The target is a DUF86 domain-containing protein from Actinomycetota.

Target sequence: MTRSRVDERLLFLAATLAEMADLCARGRAVYDSDIAVARACQFGVIRLAADLERLGDDWLSAHPEVPLRLIKGMRNRIAHNYWLVDDDIVWSVVETHAPELHRQLSPEIEAARQRLDGGTTATP

Starting nanobody, numbered sequentially along the chain: QLQLVESGGGLVQAGGSLRLSCTASGSSDYEGWFRQGPGKEREFVAVIMIIGGITYYVDSVKGRFTISRDNAKNTLYLQMNSLKSEDTAVYYCAAFTWGSGFEVYWGKGTRVTVSS

Backbone model:
């Protein structure tokens, strides 16, 4: 996989993490009372798992700090037991795991952003 | 304000097929279908994540329903096959956006009645 393609997928992951942070800011009480917010959180977990998988095995092997097993485990629970999903676990991904992942990957995401922005420089 | 217009609902016999459409007035991040049966709460049916094309379905419709999107037309589809009486509901299109914050937009709904 090319570095440019990895960089684009890293920015897509960053957008997912930022969107989940917006949902986290709504708070657990809104998650519990608004089906749209609850489902958006669950969709965020599904998307997060897919984003990480799309970075590929080479990238994932180089990043053992990524809690891929936890995130994929929750995605599978959502996919197979949608209305029996443990809301405490979904909220822990939104409130704790996604923000921690975002913080851990921040230097690499910023580097990817700078590399892609440098590629758009116009010339006279 | 994102606007969503559903169409394609109607009366169909059990075992039959129906295709719902939802045209959006603009871009969103996720689009999906929810439904509300008589005396029931609104429930999730299917979602597509616009970038990446990831889809997810409630178990009761897997293998029977297919969500898809024509990005050029900003139109979301739900192909419903092997319909059952339990699928009788008002079907709502929903769009999820993150601009300056999280927002959800709902269509007015389209009625699907499955007769036995």
């Amino acid at each position: 996989m090319t570095r440019s393609r990895v960089d684009e997928r890293l920015l897509f992951l960053a957008a997912t993490l930022a969107e989940m942070a917006d949902l986290c800011a709504r708070g657990r009480a809104v998650y519990d009372s608004d089906i749209a917010v609850a489902r958006a959180c669950q969709f965020g977990v599904i998307r997060l798992a897919a984003d990480l998988e799309r970075l590929g095995d080479d990238w994932l092997s180089a990043h053992p700090e990524v809690p891929l097993r936890l995130i994929k485990g929750m995605r599978n629970r959502i996919a197979h037991n949608y209305w029996l999903v443990d809301d405490d676990i979904v909220w822990s991904v939104v409130e704790t795991h996604a923000p921690e992942l975002h913080r851990q990957l921040s230097p690499e995401i910023e580097a990817a952003r700078q590399r892609l922005d440098g590629g758009t420089t116009a010339t006279p | 304000q994102l606007q969503l217009v559903e169409s394609g609902g109607g009366l169909v016999q059990a075992g039959g097929s129906l295709r719902l459409s939802c045209t959006a007035s603009g871009s969103s991040d996720y689009e999906g279908w929810f439904r509300q049966g008589p005396g029931k709460e609104r429930e999730f049916v299917a979602v597509i994540m616009i970038i990446g094309g990831i889809t997810y379905y409630v178990d009761s419709v897997k293998g029977r329903f297919t969500i898809s999107r024509d990005n050029a037309k900003n139109t979301l589809y739900l192909q419903m096959n092997s319909l059952k009486s339990e699928d009788t509901a008002v079907y709502y299109c929903a769009a999820f956006t993150w601009g300056s914050g999280f927002e959800v937009y709902w269509g007015k709904g389209t009625r699907v009645t499955v007769s036995s």

All structures and binding outcomes here are computed predictions, not assay results.

## Variant 1: F102Y

In the nanobody, F102 lies against target L23, R26, V37 and A40, and its backbone hydrogen-bonds to R26. What F102Y produces is weaker predicted binding, with no reliable pose. The added hydroxyl may suit this largely nonpolar patch poorly. The parent sequence, meaning the best design so far, changes only when a variant improves on it.

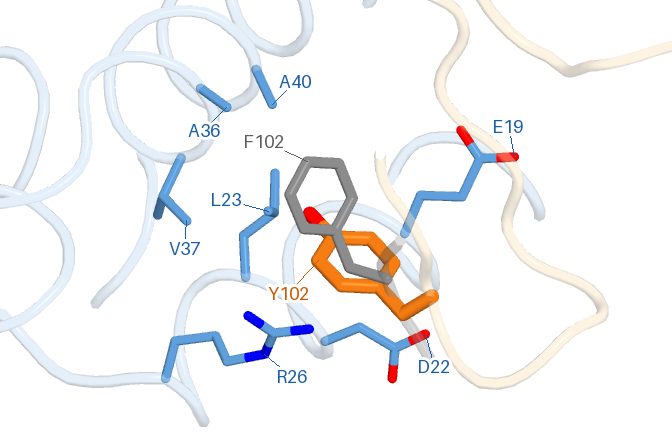
F102Y overlaid on the parent pose, with the old side chain gray, the new one orange, and target residues including L23, R26 and V37 blue. In every panel, a dashed line is a polar contact in that particular model; the text goes by what most predictions agree on, which may be fewer bonds.

## Variant 2: F102V

Valine replaces the same ring with a small, branched side chain. Engineered into the parent sequence, F102V is predicted to loosen binding. No clear binding mode emerges, but valine is plausibly too short to span target L23, V37 and A40.

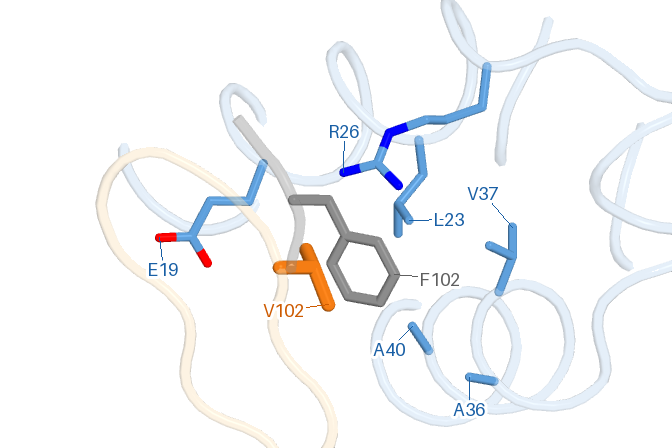
F102V beside target L23, V37 and A40.

## Variant 3: Y30I and I54L

Binder Y30 rests on target F43 and R47 and hydrogen-bonds to R47, while binder I54 has no steady contact. The binding outlook for the pair is likely negative, and the pose is uncertain. Isoleucine cannot supply the tyrosine's hydrogen bond, though either mutation could be responsible.

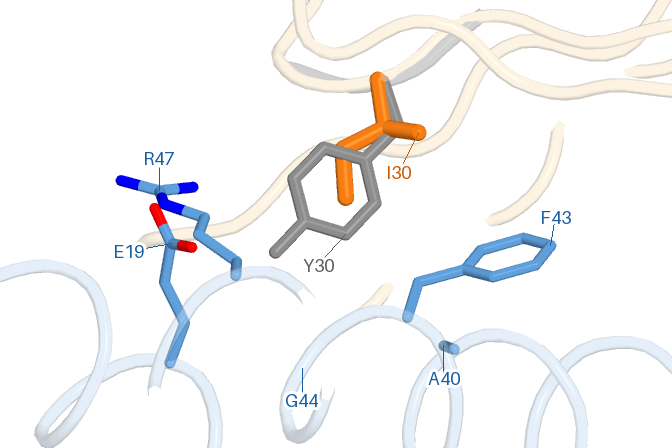
Y30I overlaid on the parent pose near target F43 and R47.

## Variant 4: G52D

Binder G52 makes no lasting contact with the target. What G52D produces is tighter predicted binding, and it joins the parent sequence. The aspartate forms salt bridges with target R47 and R54, so the gain probably comes from placing a negative charge beside these helical arginines.

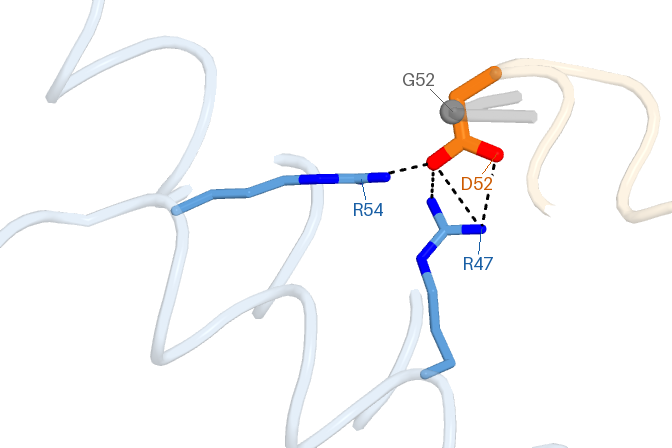
G52D with target R47 and R54.

## Variant 5: Y56K and W98L

Binder Y56 contacts target F43, I46, I78 and A79 and hydrogen-bonds to the I78 backbone. Binder W98 covers target E19, D22, L23 and A40 and hydrogen-bonds to the E19 backbone. Together, the mutations are predicted to loosen binding sharply, leaving no dependable pose. Lost aromatic packing is a likely cause, but the two effects cannot be separated.

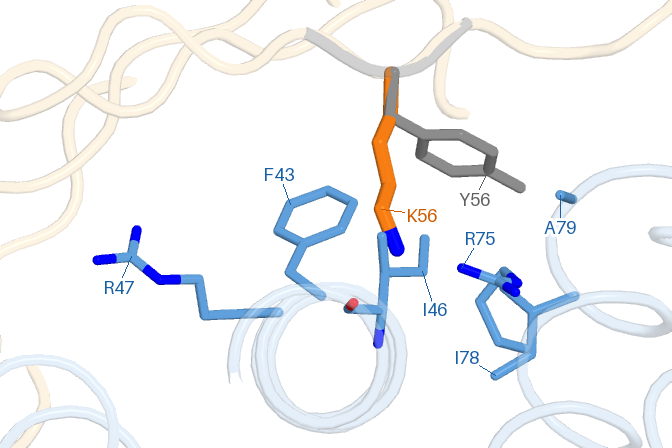
Y56K overlaid on the parent pose near target F43, I46 and I78.

## Variant 6: F102D

This mutation puts a charge where the binder's phenylalanine meets target L23, V37 and A40. The predicted outlook is strongly negative. The complex is poorly defined, but burying a carboxylate among nonpolar side chains would probably be costly.

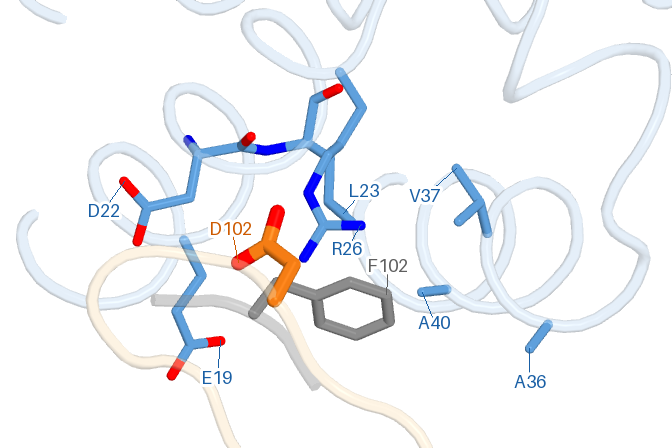
F102D overlaid on the parent pose near target L23, V37 and A40.

## Variant 7: D29N and S100G

Binder D29 sits near the like charge of target E19, and binder S100 has no steady partner. What the pair produces is tighter predicted binding, so both are carried forward. N29 hydrogen-bonds to E19, G100 makes no stable contact, and binder Y56 loses its packing and hydrogen bond with target I78. Relief of charge repulsion is a plausible reason, although neither mutation is tested alone.

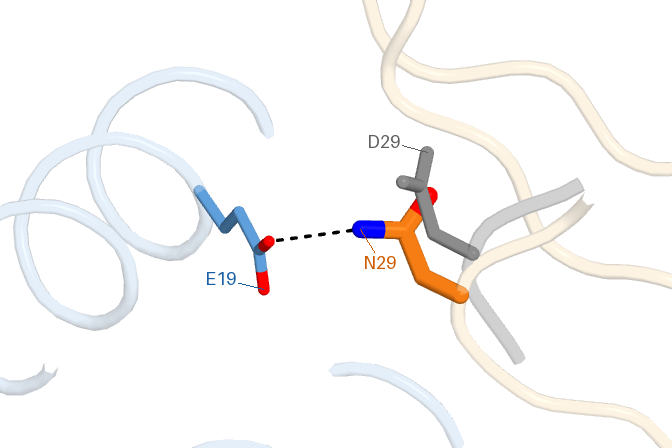
D29N beside target E19.

## Variant 8: I54V and V104S

Binder I54 only grazes target A50, while binder V104 sits against target A36. Built into the parent sequence, these mutations are predicted to loosen binding greatly. The nanobody cannot be placed with confidence. Serine may give up a useful nonpolar contact, but I54V could also contribute.

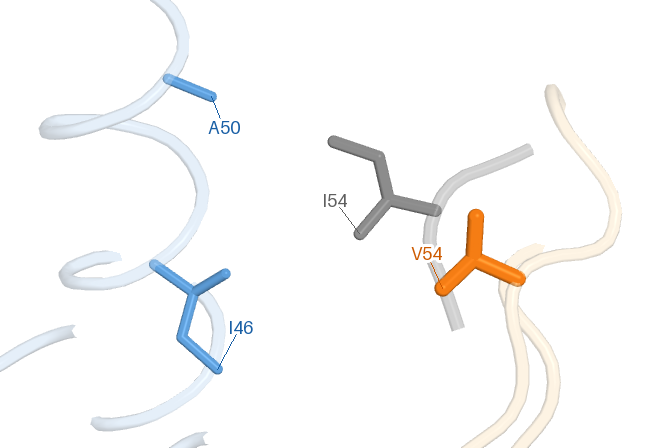
I54V near target I46 and A50.

## Variant 9: W98N

Asparagine replaces the binder tryptophan that covers target E19, D22, L23 and A40. The computed outlook is strongly negative, with no settled pose. A small polar side chain presumably cannot reproduce the ring's broad packing.

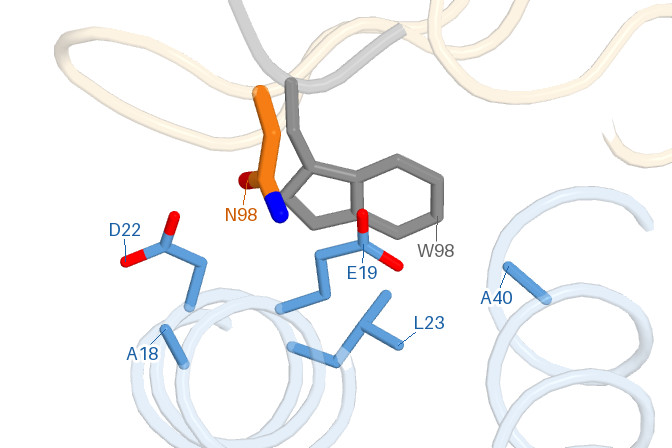
W98N with target E19, D22, L23 and A40.

## Variant 10: F102Q

Glutamine offers a neutral amide in place of the ring lying on target L23, R26, V37 and A40. What F102Q produces is much weaker predicted binding. Its contacts are unresolved, but the result suggests that a polar group is a poor substitute even without a charge.

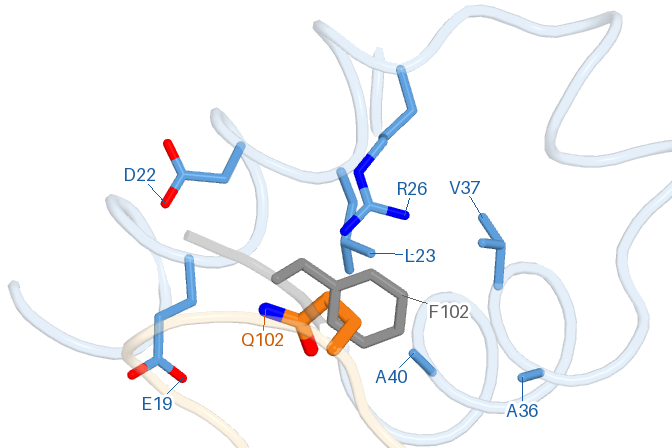
F102Q among target L23, R26, V37 and A40.

## Variant 11: F102Y

Tyrosine is tried again at the same patch, now in a parent carrying D29N, G52D and S100G. In this background, the mutation is predicted to loosen binding severely, and no trustworthy pose results. Keeping the ring is apparently insufficient, perhaps because the hydroxyl lacks room or a partner.

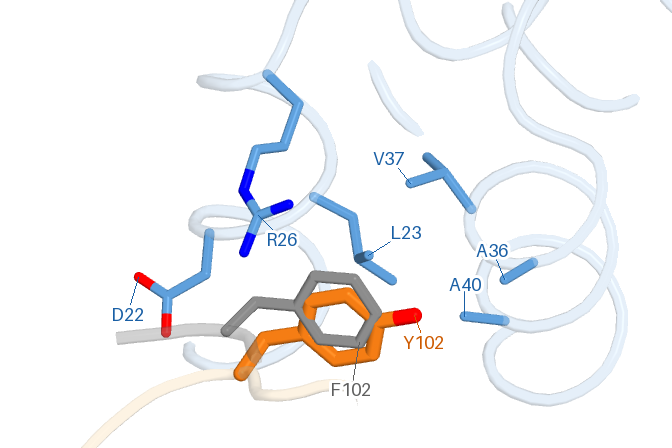
F102Y beside target L23, R26, V37 and A40.

## Variant 12: W98F

This mutation shrinks the binder ring on target E19, D22, L23 and A40 and removes its hydrogen-bond donor to the E19 backbone. The binding outlook is likely positive, and W98F is kept.

F98 still lies against E19, D22 and L23. Target D22 gains a hydrogen bond from the binder's G99 backbone and packing from F102, and binder Y56 meets target F43. Binder N29 loses its bond to E19, and binder M49 its contact with target I46. The smaller ring may let the loop settle closer to D22.

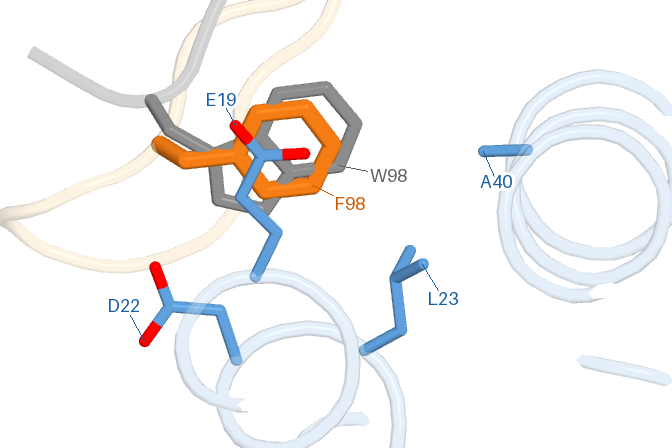
W98F with target E19, D22 and L23.

## Variant 13: Y30G

Binder Y30 now hydrogen-bonds to target E19 and R47 and leans on F43. What Y30G produces is far weaker predicted binding, without a credible pose. Removing the side chain probably sacrifices both the packing and the polar links.

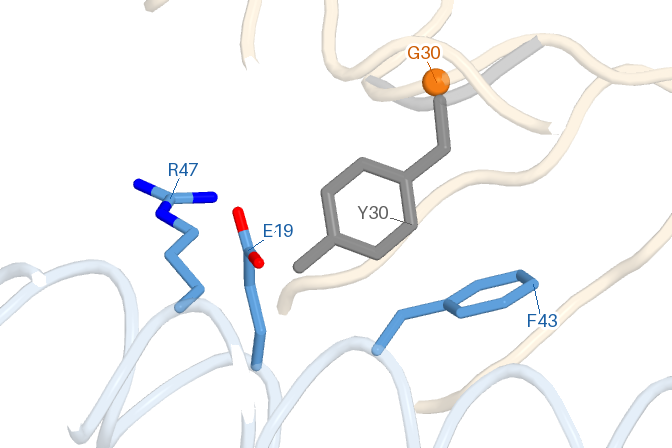
Y30G overlaid on the parent pose near target E19, F43 and R47.

## Variant 14: Y30R and F98Y

Arginine replaces the tyrosine linking target E19 and R47, and the binder ring on target E19, D22 and L23 gains a hydroxyl. Introduced together, the mutations are expected to loosen binding greatly. The geometry is uncertain. Arginine might be repelled by R47, but its effect cannot be distinguished from that of F98Y.

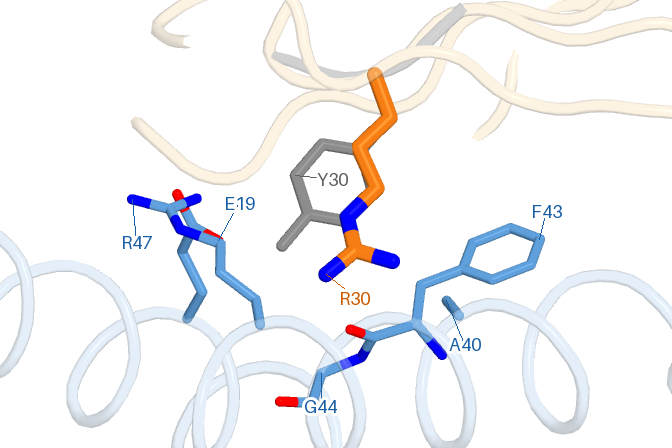
Y30R overlaid on the parent pose near target E19, F43 and R47.

## Variant 15: N29F

Binder N29 now only brushes target E19. The binding outlook for N29F is likely negative. Phenylalanine also scarcely reaches E19, while binder Y30 and F96 gain packing on target R47 and A36, respectively. These contacts do not explain the decline.

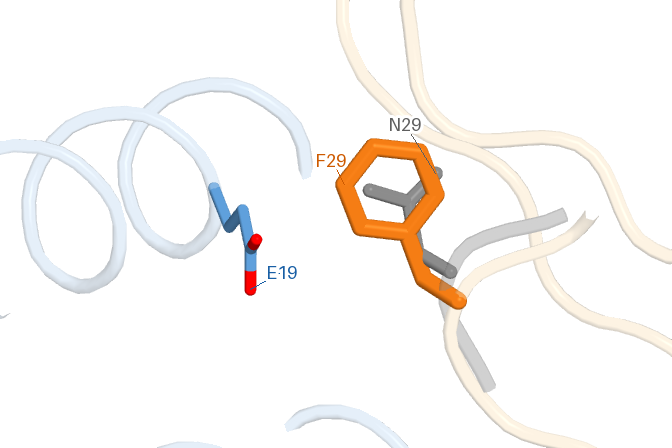
N29F beside target E19.

## Variant 16: F102Q

Glutamine returns in the parent containing F98, where binder F102 touches target D22 as well as L23, R26, V37 and A40. What it produces is again much weaker predicted binding, with no convincing placement. The loop seems to depend on this ring still.

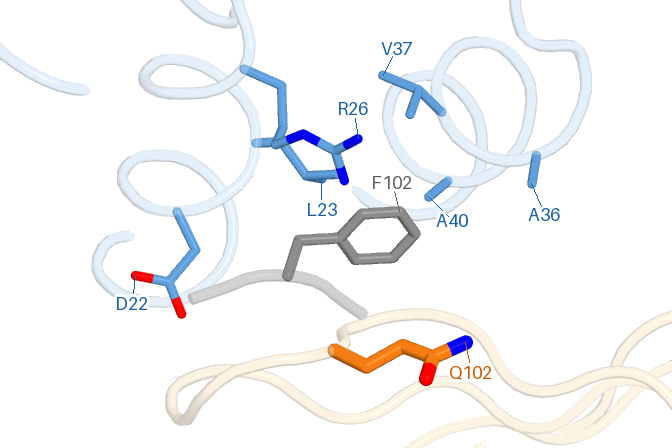
F102Q overlaid on the parent pose near target D22, L23 and R26.

## Variant 17: Y30K

Lysine replaces the binder tyrosine that contacts target E19, F43 and R47. Engineered into the parent sequence, Y30K is predicted to loosen binding sharply, and the pose is undetermined. Lysine could in principle pair with E19, but losing the ring and adding positive charge near R47 may outweigh that.

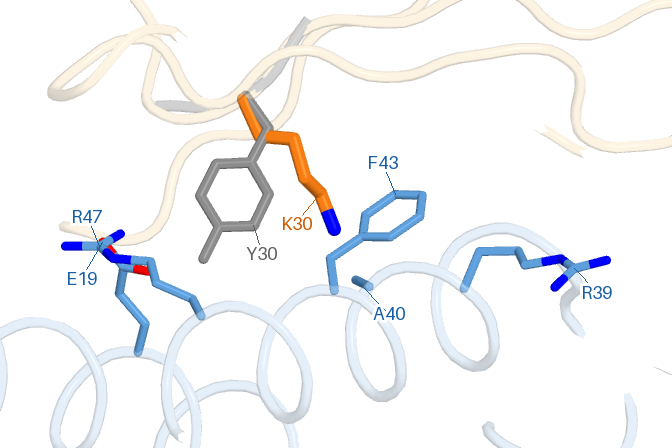
Y30K overlaid on the parent pose near target E19, F43 and R47.

## Variant 18: G101S

Binder G101 makes only marginal contact with target D22. The binding outlook is likely positive, and G101S enters the parent sequence. The backbones of binder S101 and G100 now hydrogen-bond to D22, while binder Y30 and M49 regain packing on target R47 and I46, respectively. Since the new bonds use the backbone, serine may help by favoring a suitable loop shape.

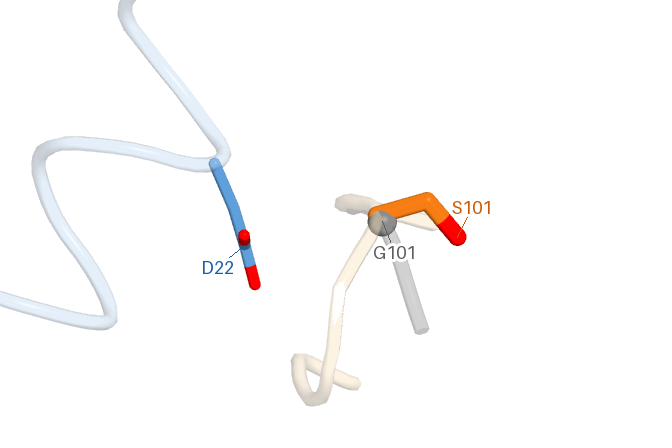
G101S beside target D22.

## Variant 19: M49I

Binder M49 stretches across target F43, I46 and R47. What M49I produces is weaker predicted binding, so methionine stays. Isoleucine retains only the R47 contact, probably because its shorter, branched side chain cannot reach the others.

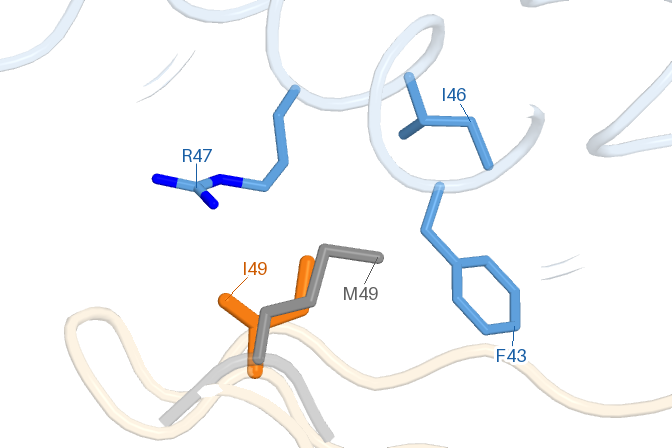
M49I with target F43, I46 and R47.

## What the predictions favor

The best design carries D29N, G52D, W98F, S100G and G101S. It has a confidently modelled interface and is predicted to bind far better than the starting nanobody.

Final sequence: QLQLVESGGGLVQAGGSLRLSCTASGSSNYEGWFRQGPGKEREFVAVIMIIDGITYYVDSVKGRFTISRDNAKNTLYLQMNSLKSEDTAVYYCAAFTFGGSFEVYWGKGTRVTVSS

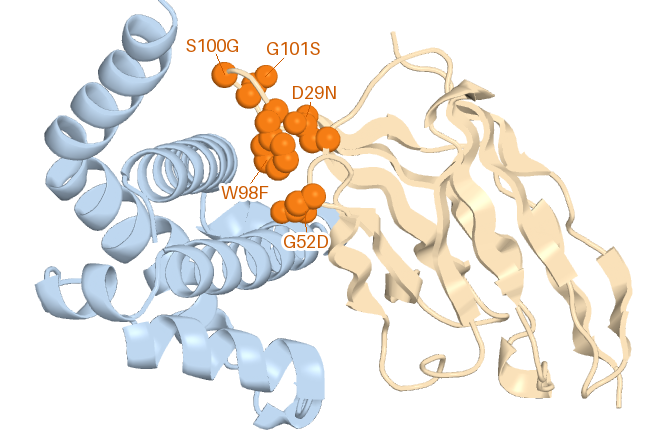
The final complex, with the target pale blue, the binder pale orange, and side chains that differ from the start as orange spheres.

The predictions favor aromatic side chains against the target's helices. Binder position 102 prefers phenylalanine on target L23, V37 and A40. Position 98 does best with phenylalanine, followed by tryptophan. Position 30 favors tyrosine, which packs against target F43 while hydrogen-bonding to E19 and R47. Methionine at 49 supplies the reach to target F43 and I46. Binder F34, F44, V47, Y56, F96 and V104 add further packing, though none is tested alone.

Around this core, the predictions favor an aspartate at binder 52 facing target R47 and R54, and a loop at 99–101 that presents its backbone to target D22. A neutral polar residue at binder 29 appears to suit nearby target E19. The changes to avoid are smaller or more polar residues at 102, including tyrosine, loss of the ring at 30 or 98, isoleucine at 49, and phenylalanine at 29.